The target is an XRE family transcriptional regulator from Staphylococcus.

Target sequence: MTPIKEIIEAIEKLFEKETGYKIAKNSGLPYQTVQDLRNGKASLSDARFRTIIKLYEYQRSLENKEDK

Starting nanobody, numbered sequentially along the chain: QLQLVESGGGLVQPGGSLRLSCEASGFGYGLINMGWYRQAPGKQRELVAFIRRGDRTDYADSVKGRFTISRDNAKNTVYLQMNSLRPEDTAIYYCAKRVYYDRYGEPGVEYYWGKGTPVTVSS

Co-folded model of the target and the binder:
Amino acid sequence: MTPIKEIIEAIEKLFEKETGYKIAKNSGLPYQTVQDLRNGKASLSDARFRTIIKLYEYQRSLENKEDK
Amino acid sequence: QLQLVESGGGLVQPGGSLRLSCEASGFGYGLINMGWYRQAPGKQRELVAFIRRGDRTDYADSVKGRFTISRDNAKNTVYLQMNSLRPEDTAIYYCAKRVYYDRYGEPGVEYYWGKGTPVTVSS
């Protein structure tokens, strides 16, 4: 599994388990931007790298909280 | 409004092949989280093949190695290539899109369905 696939899978988990509202709030992204990415109106592969990092870091923060 | 229109079903002999098409239209939803489901008479609708973001695919065990899901973003169409067809593949085949929503403070999922295309595999 490549690192890119691992990042996409982590963001997909985030999109499935969290509301778009919580994702937007905690990632610092506009709500509609999150929903468009979540449902494929906007391409995740064409998103700014900063957007991908914000989503990935939020998912990783949730995983770290679960490990405590 | 998202619409899904299936085509390509028909009557085919065992061992034959068919290619199903699902043309999507509506407010710019991408061809992610889409799949093919089937329902035989008297049975529950079951997943056949599903395509996720990054072209990751899932297949029912009964169709692995025989069926292939794919997409063509330029044509806004998802395909199901069905090879080595068997009588037990006889069913109405439905295209579906999974859409995520926020619902009462929780994540929710809704499915958009096509009307179905019948496939009959019989000698």

All structures and binding effects described here are computed predictions that await experimental testing.

## Tyr104 to Gly

Replacing Tyr104 in the binder's CDR3 with Gly leaves predicted binding about the same. Neither residue makes a lasting contact with the target, so the ring appears dispensable. The starting design remains the template, the best design so far, from which each variant is made.

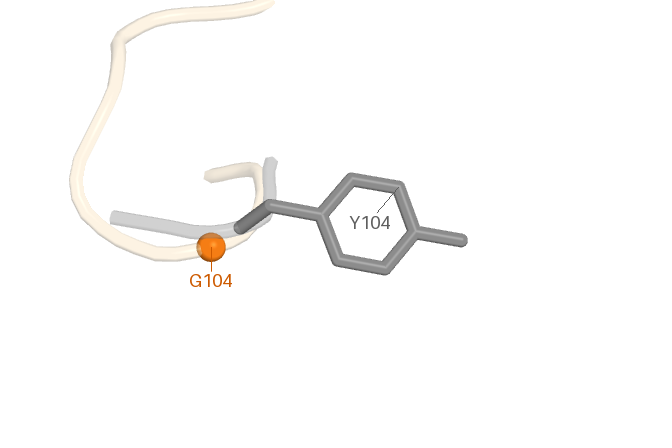
Tyr104 to Gly, with the old side chain gray and the new residue orange; target residues, blue in other close-ups, are too distant to be drawn. These views use one predicted model apiece and draw its polar contacts as dashes; the discussion ignores those that don't recur across predictions.

## Gly28 to Asp

With Gly28 to Asp in CDR1, the nanobody is predicted to bind much more weakly. The glycine only grazes target Gly40 and Lys41, and the variant cannot be placed reliably. A carboxylate may be unwelcome here despite the nearby lysine, but the contacts do not show why.

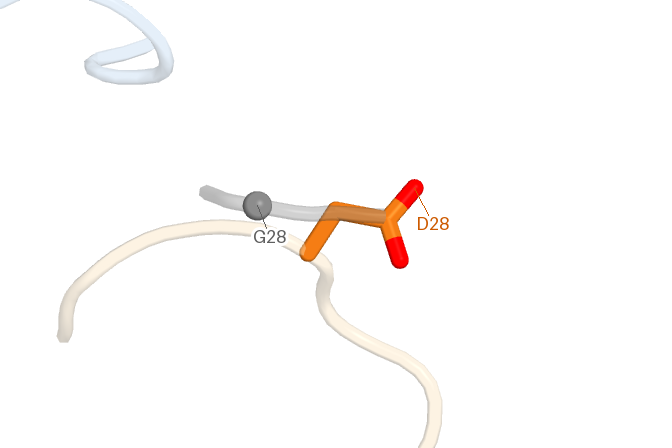
Gly28 to Asp, with no target residue near enough to be drawn.

## Tyr100 to Lys, Gly105 to Leu

Combining Tyr100 to Lys with Gly105 to Leu in CDR3 weakens predicted binding. Tyr100 lies against target Glu16 and Arg38 and hydrogen-bonds to Glu16, while Gly105 merely brushes target Thr19. The variant has no dependable pose. Loss of the ring is a plausible cause, though the leucine may contribute.

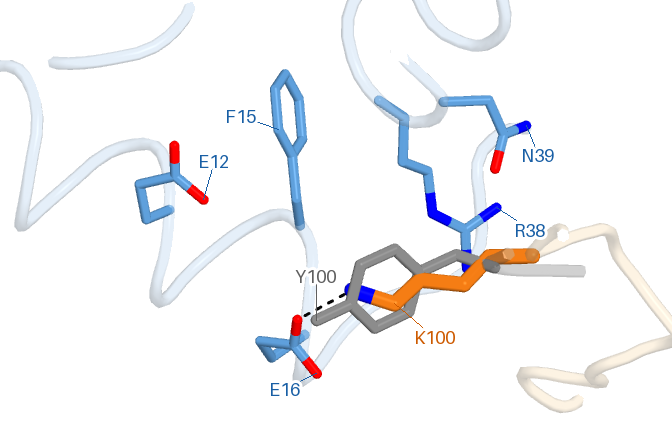
Tyr100 to Lys, with target Glu12, Phe15, Glu16, Arg38 and Asn39.

## Asp102 to Thr

The CDR3 variant Asp102 to Thr is predicted to bind far more weakly. The aspartate forms a salt bridge with target Arg38 and hydrogen bonds with the target's Tyr31 and its backbone at Gly20 and Tyr21. A neutral hydroxyl probably cannot sustain this network, and no reliable complex emerges.

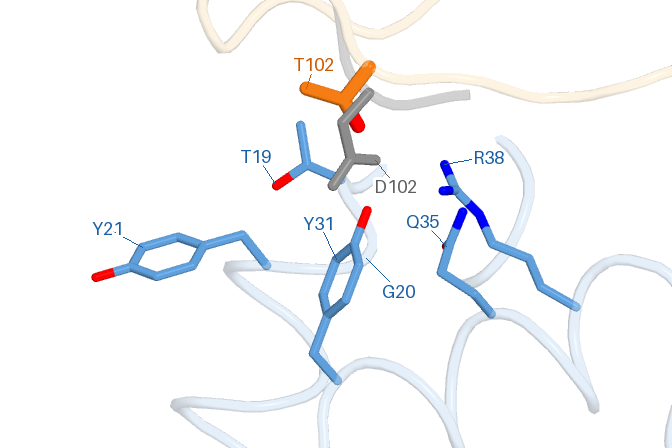
Asp102 to Thr, overlaid on the template's pose, with target Gly20, Tyr21, Tyr31 and Arg38.

## Asp102 to His

Changing Asp102 to His also weakens predicted binding greatly. The variant's placement is uncertain, but a bulkier ring with no negative charge seems ill suited to a site formed by backbone groups and target Arg38.

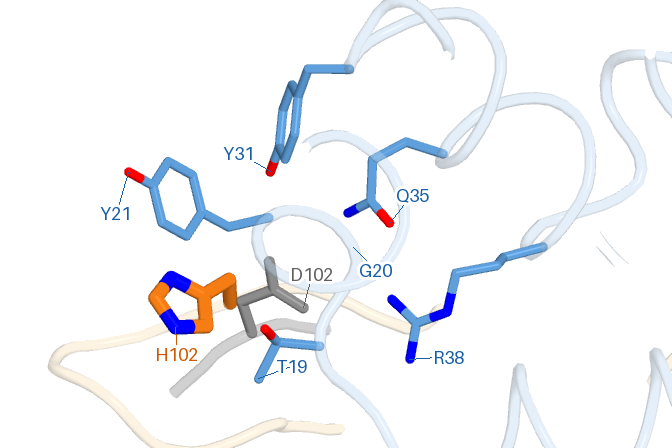
Asp102 to His, with target Thr19, Gly20, Tyr21, Tyr31 and Arg38.

## Gly28 to Gln

Gly28 to Gln makes little difference to predicted binding and is not retained. The glutamine only skims target Lys41. Position 28 can evidently hold a side chain, so the aspartate's penalty may reflect its charge or particular shape.

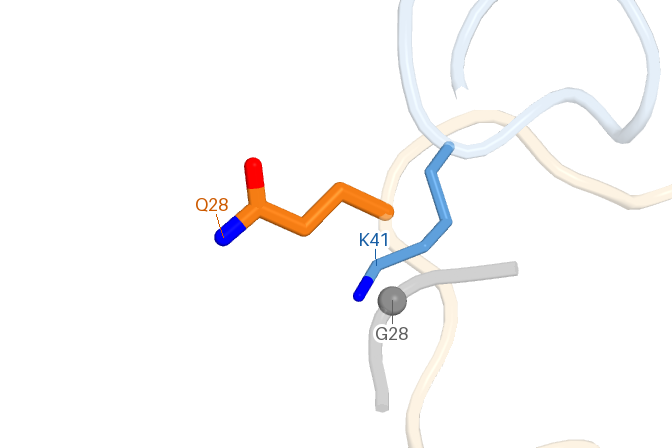
Gly28 to Gln, beside target Lys41.

## Tyr100 to Asp, Pro107 to Tyr

A variant with Tyr100 to Asp and Pro107 to Tyr is predicted to bind more weakly. In the template, Pro107 of CDR3 rests against target Lys17 and Glu18. The new contacts cannot be assigned with confidence. Asp100 might repel target Glu16, but either substitution could be responsible.

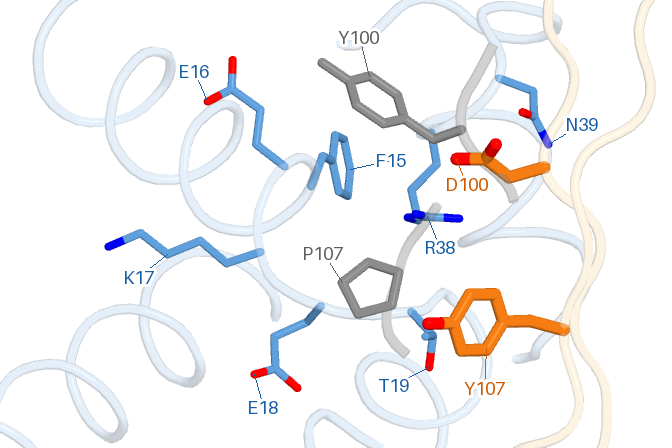
Tyr100 to Asp and Pro107 to Tyr, with target Phe15 through Thr19, Arg38 and Asn39.

## Tyr100 to Phe, Asp102 to Asn

Together, Tyr100 to Phe and Asp102 to Asn make predicted binding much weaker. Both roughly preserve shape, but one removes the hydroxyl that bonds to target Glu16 and the other the charge that pairs with target Arg38. The variant finds no convincing pose, suggesting that shape alone is insufficient at one or both positions.

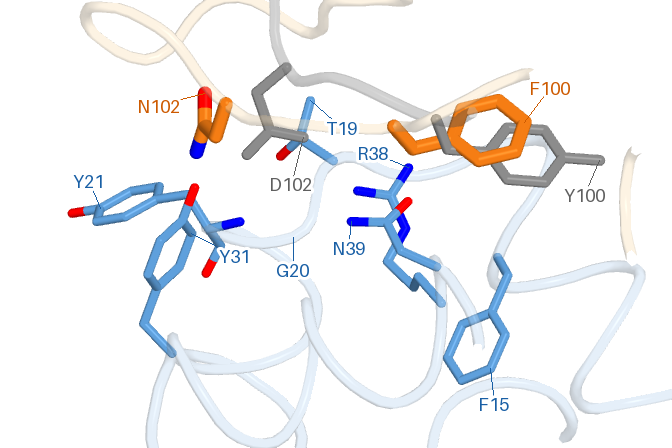
Tyr100 to Phe and Asp102 to Asn, with target Phe15, Gly20, Tyr21, Tyr31 and Arg38.

## Tyr100 to Arg, Asp102 to Thr

With Tyr100 to Arg and Asp102 to Thr, the binder is predicted to bind far more weakly. Arginine could in principle pair with target Glu16, but no reliable structure supports this. Thr102 already causes a large loss alone, so the arginine's own effect is unresolved.

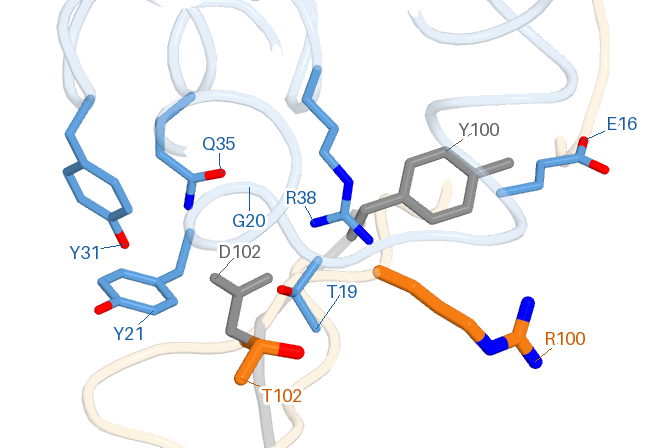
Tyr100 to Arg and Asp102 to Thr, with target Glu16, Gly20, Tyr21, Tyr31 and Arg38.

## Gly28 to His, Tyr101 to Val

The variant pairing Gly28 to His with Tyr101 to Val is predicted to bind much more tightly and becomes the template. His28 settles against target Lys41, which glycine scarcely reaches. In CDR3, Val101 stays at the fringe of target Gln35 and Arg38, like the tyrosine before it. These modest changes do not explain so large a gain or identify its source.

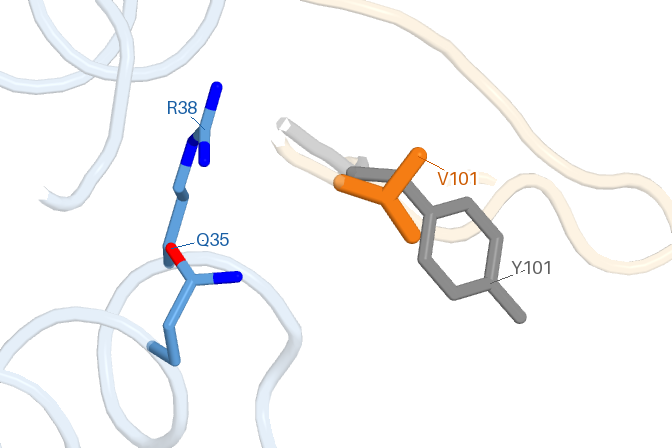
Tyr101 to Val, near target Gln35 and Arg38.

## Arg52 to Tyr, Arg98 to Glu

Predicted binding is far weaker after Arg52 to Tyr in CDR2 and Arg98 to Glu in CDR3. Arg52 forms a salt bridge with target Glu16, whereas Tyr52 finds no consistent partner. Position 98 only brushes target Asn39 in either form. Both the lost bridge and the shift toward negative charge near target glutamates may matter.

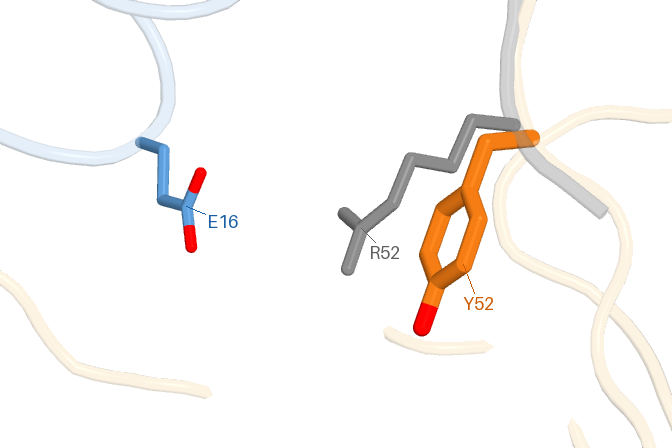
Arg52 to Tyr, with target Glu16.

## Arg52 to Asn, Pro107 to Tyr

The combination of Arg52 to Asn and Pro107 to Tyr is predicted to bind more weakly. Asn52 meets target Glu12 and trades the salt bridge to Glu16 for a hydrogen bond. Tyr107 spreads along target Glu16 through Thr19 and bonds to the Glu16 backbone. The added contacts apparently fail to offset the lost charge pair, the lost rigidity of proline, or both.

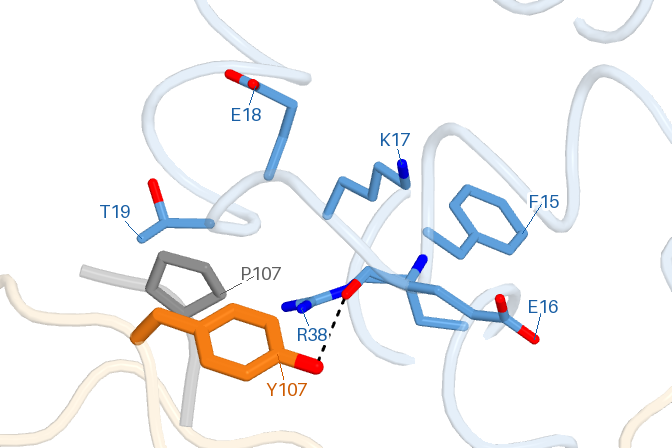
Pro107 to Tyr, with target Phe15 through Thr19 and Arg38.

## Gly54 to Met

Gly54 to Met in CDR2 tightens predicted binding and joins the template. Where glycine has no persistent contact, methionine reaches target Lys5 and Ile8. Its flexible, nonpolar chain plausibly suits the isoleucine and the lysine's hydrocarbon stem. Nearby, binder Arg56 gains contact with target Glu9, and binder Arg53 loses a hydrogen bond to the target's Arg38 backbone while its own backbone gains one to Glu12.

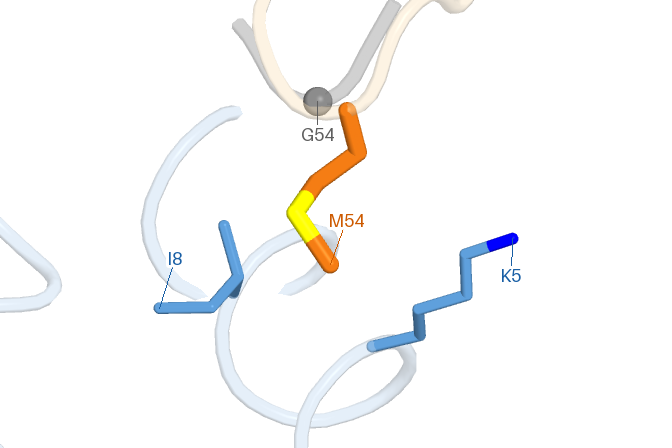
Gly54 to Met, with target Lys5 and Ile8.

## Asp102 to Tyr, Gly105 to Gln

With Asp102 to Tyr and Gly105 to Gln, the design is predicted to bind more weakly. Tyr102 lies against target Gln32 and Gln35 and hydrogen-bonds to Asp36 and, through its backbone, Tyr31. Gln105 bonds to target Tyr21. These contacts probably cannot replace the aspartate's network, although other changes complicate the comparison: binder Arg56 loses a salt bridge to target Glu9 and gains one to Glu16.

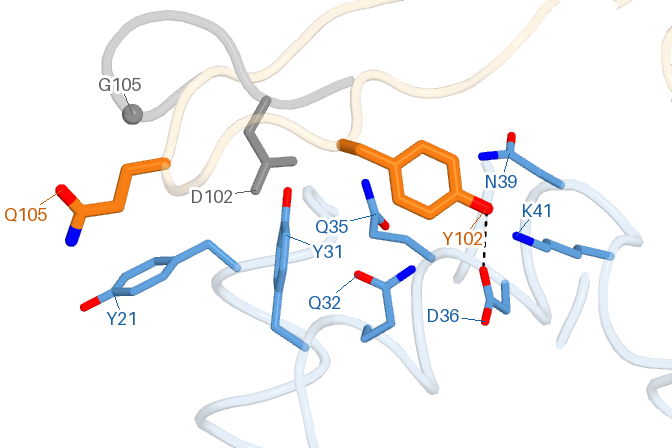
Asp102 to Tyr and Gly105 to Gln, with the template overlaid on the new pose, near target Tyr21, Tyr31, Gln32, Gln35 and Asp36.

## Pro107 to Gln

On its own, Pro107 to Gln weakens predicted binding. Glutamine hydrogen-bonds to target Arg38 and the Glu16 backbone but gives up proline's fit against Lys17 and Glu18. Binder Arg52 gains a salt bridge to target Glu16, while binder Arg53 and Arg56 each lose an interaction with target Glu12. Proline's compact surface and restraint of the loop may be worth more than the new polar bonds.

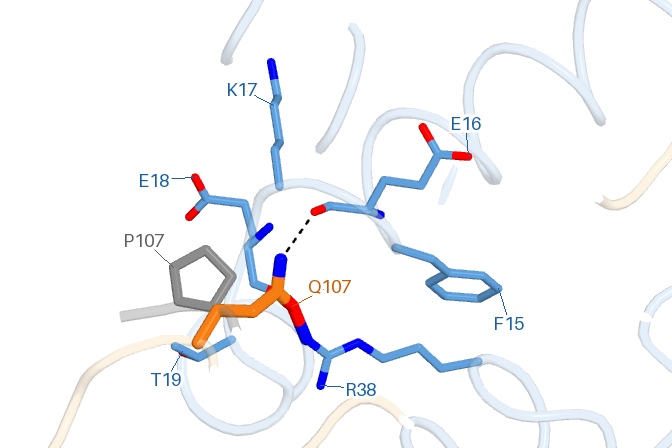
Pro107 to Gln, with target Phe15 through Thr19 and Arg38.

## Arg56 to Tyr, Thr57 to Val

The CDR2 variant with Arg56 to Tyr and Thr57 to Val is predicted to bind more tightly and becomes the template. Position 56 gives up salt bridges with target Glu9 and Glu12 and rests against Lys5, which binder Met54 releases. Position 57 has no regular target partner before or after. Binder Asn33 gains a hydrogen bond to target Glu12, although binder Arg52 comes near the like charge of Lys5. The gain may come from the ring's contact, an indirect effect of valine, or the wider rearrangement.

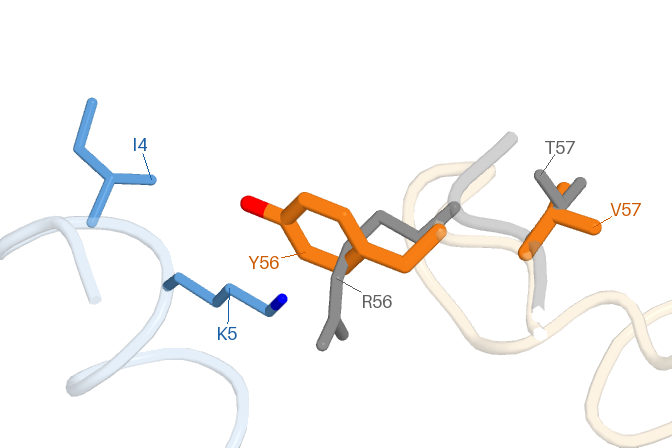
Arg56 to Tyr and Thr57 to Val, with the previous template overlaid on the new pose, near target Ile4 and Lys5.

## His28 to Gly, Gly108 to Tyr

Changing His28 to Gly along with Gly108 to Tyr in CDR3 leaves predicted binding essentially unchanged, and the template stands. Here histidine and glycine alike only graze target Lys41, and Tyr108 loses glycine's faint contact with target Glu16. His28 thus seems dispensable at this stage. That hints at Val101 as the source of the earlier gain, though no variant isolates it.

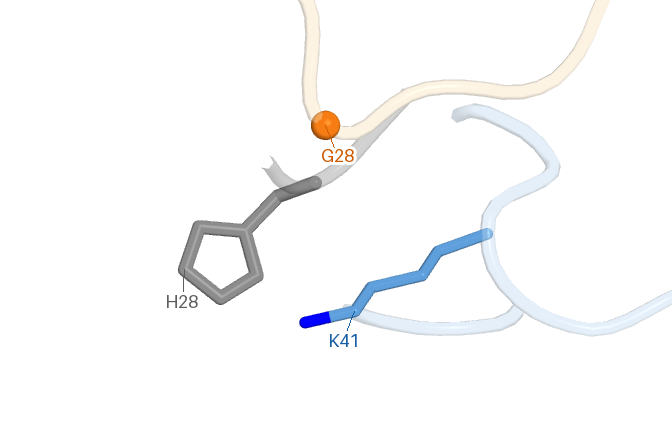
His28 to Gly, beside target Lys41.

## The resulting design

The best design carries Gly28 to His, Gly54 to Met, Arg56 to Tyr, Thr57 to Val and Tyr101 to Val. It is predicted to bind much more tightly than the starting nanobody, with a confidently modelled interface.

Final sequence: QLQLVESGGGLVQPGGSLRLSCEASGFHYGLINMGWYRQAPGKQRELVAFIRRMDYVDYADSVKGRFTISRDNAKNTVYLQMNSLRPEDTAIYYCAKRVYVDRYGEPGVEYYWGKGTPVTVSS

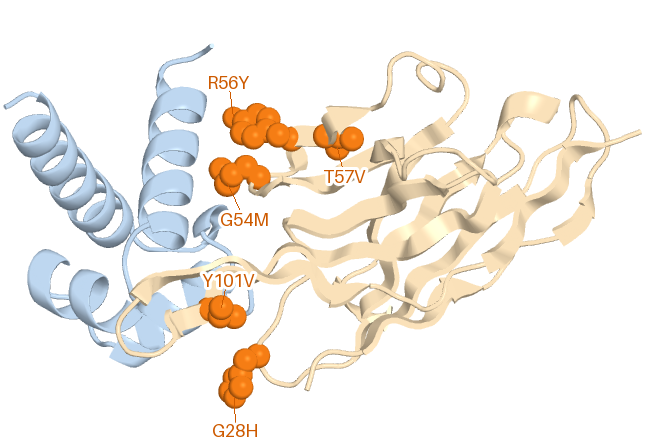
The final complex, with the target pale blue, the binder pale orange and side chains that differ from the start as orange spheres.

## What the predictions favor

In CDR3, the predictions favor a small carboxylate at 102, facing target Arg38 and the Gly20 backbone, and proline at 107, against target Lys17 through Thr19. Tyr100 spans target Glu12, Phe15, Glu16, Arg38 and Asn39 and appears worth keeping, though it is only ever replaced alongside another residue.

In CDR2, they favor hydrophobic surface toward the target's first helix, with Met54 against Ile8 and, in company with Val57, Tyr56 against Lys5. Binder Arg52, Arg53 and Arg98 complement target Glu9, Glu12 and Glu16, respectively, while CDR1 holds target Asn39 and Gly40. His28 and Val101 are favored as a pair, with their separate roles uncertain.

The changes to avoid, by these predictions, are replacing Asp102 or Pro107, placing aspartate at 28, and probably removing positive charge opposite the target's glutamates at 52 and 98. New hydrogen bonds are no assurance of tighter predicted binding when they displace an established fit.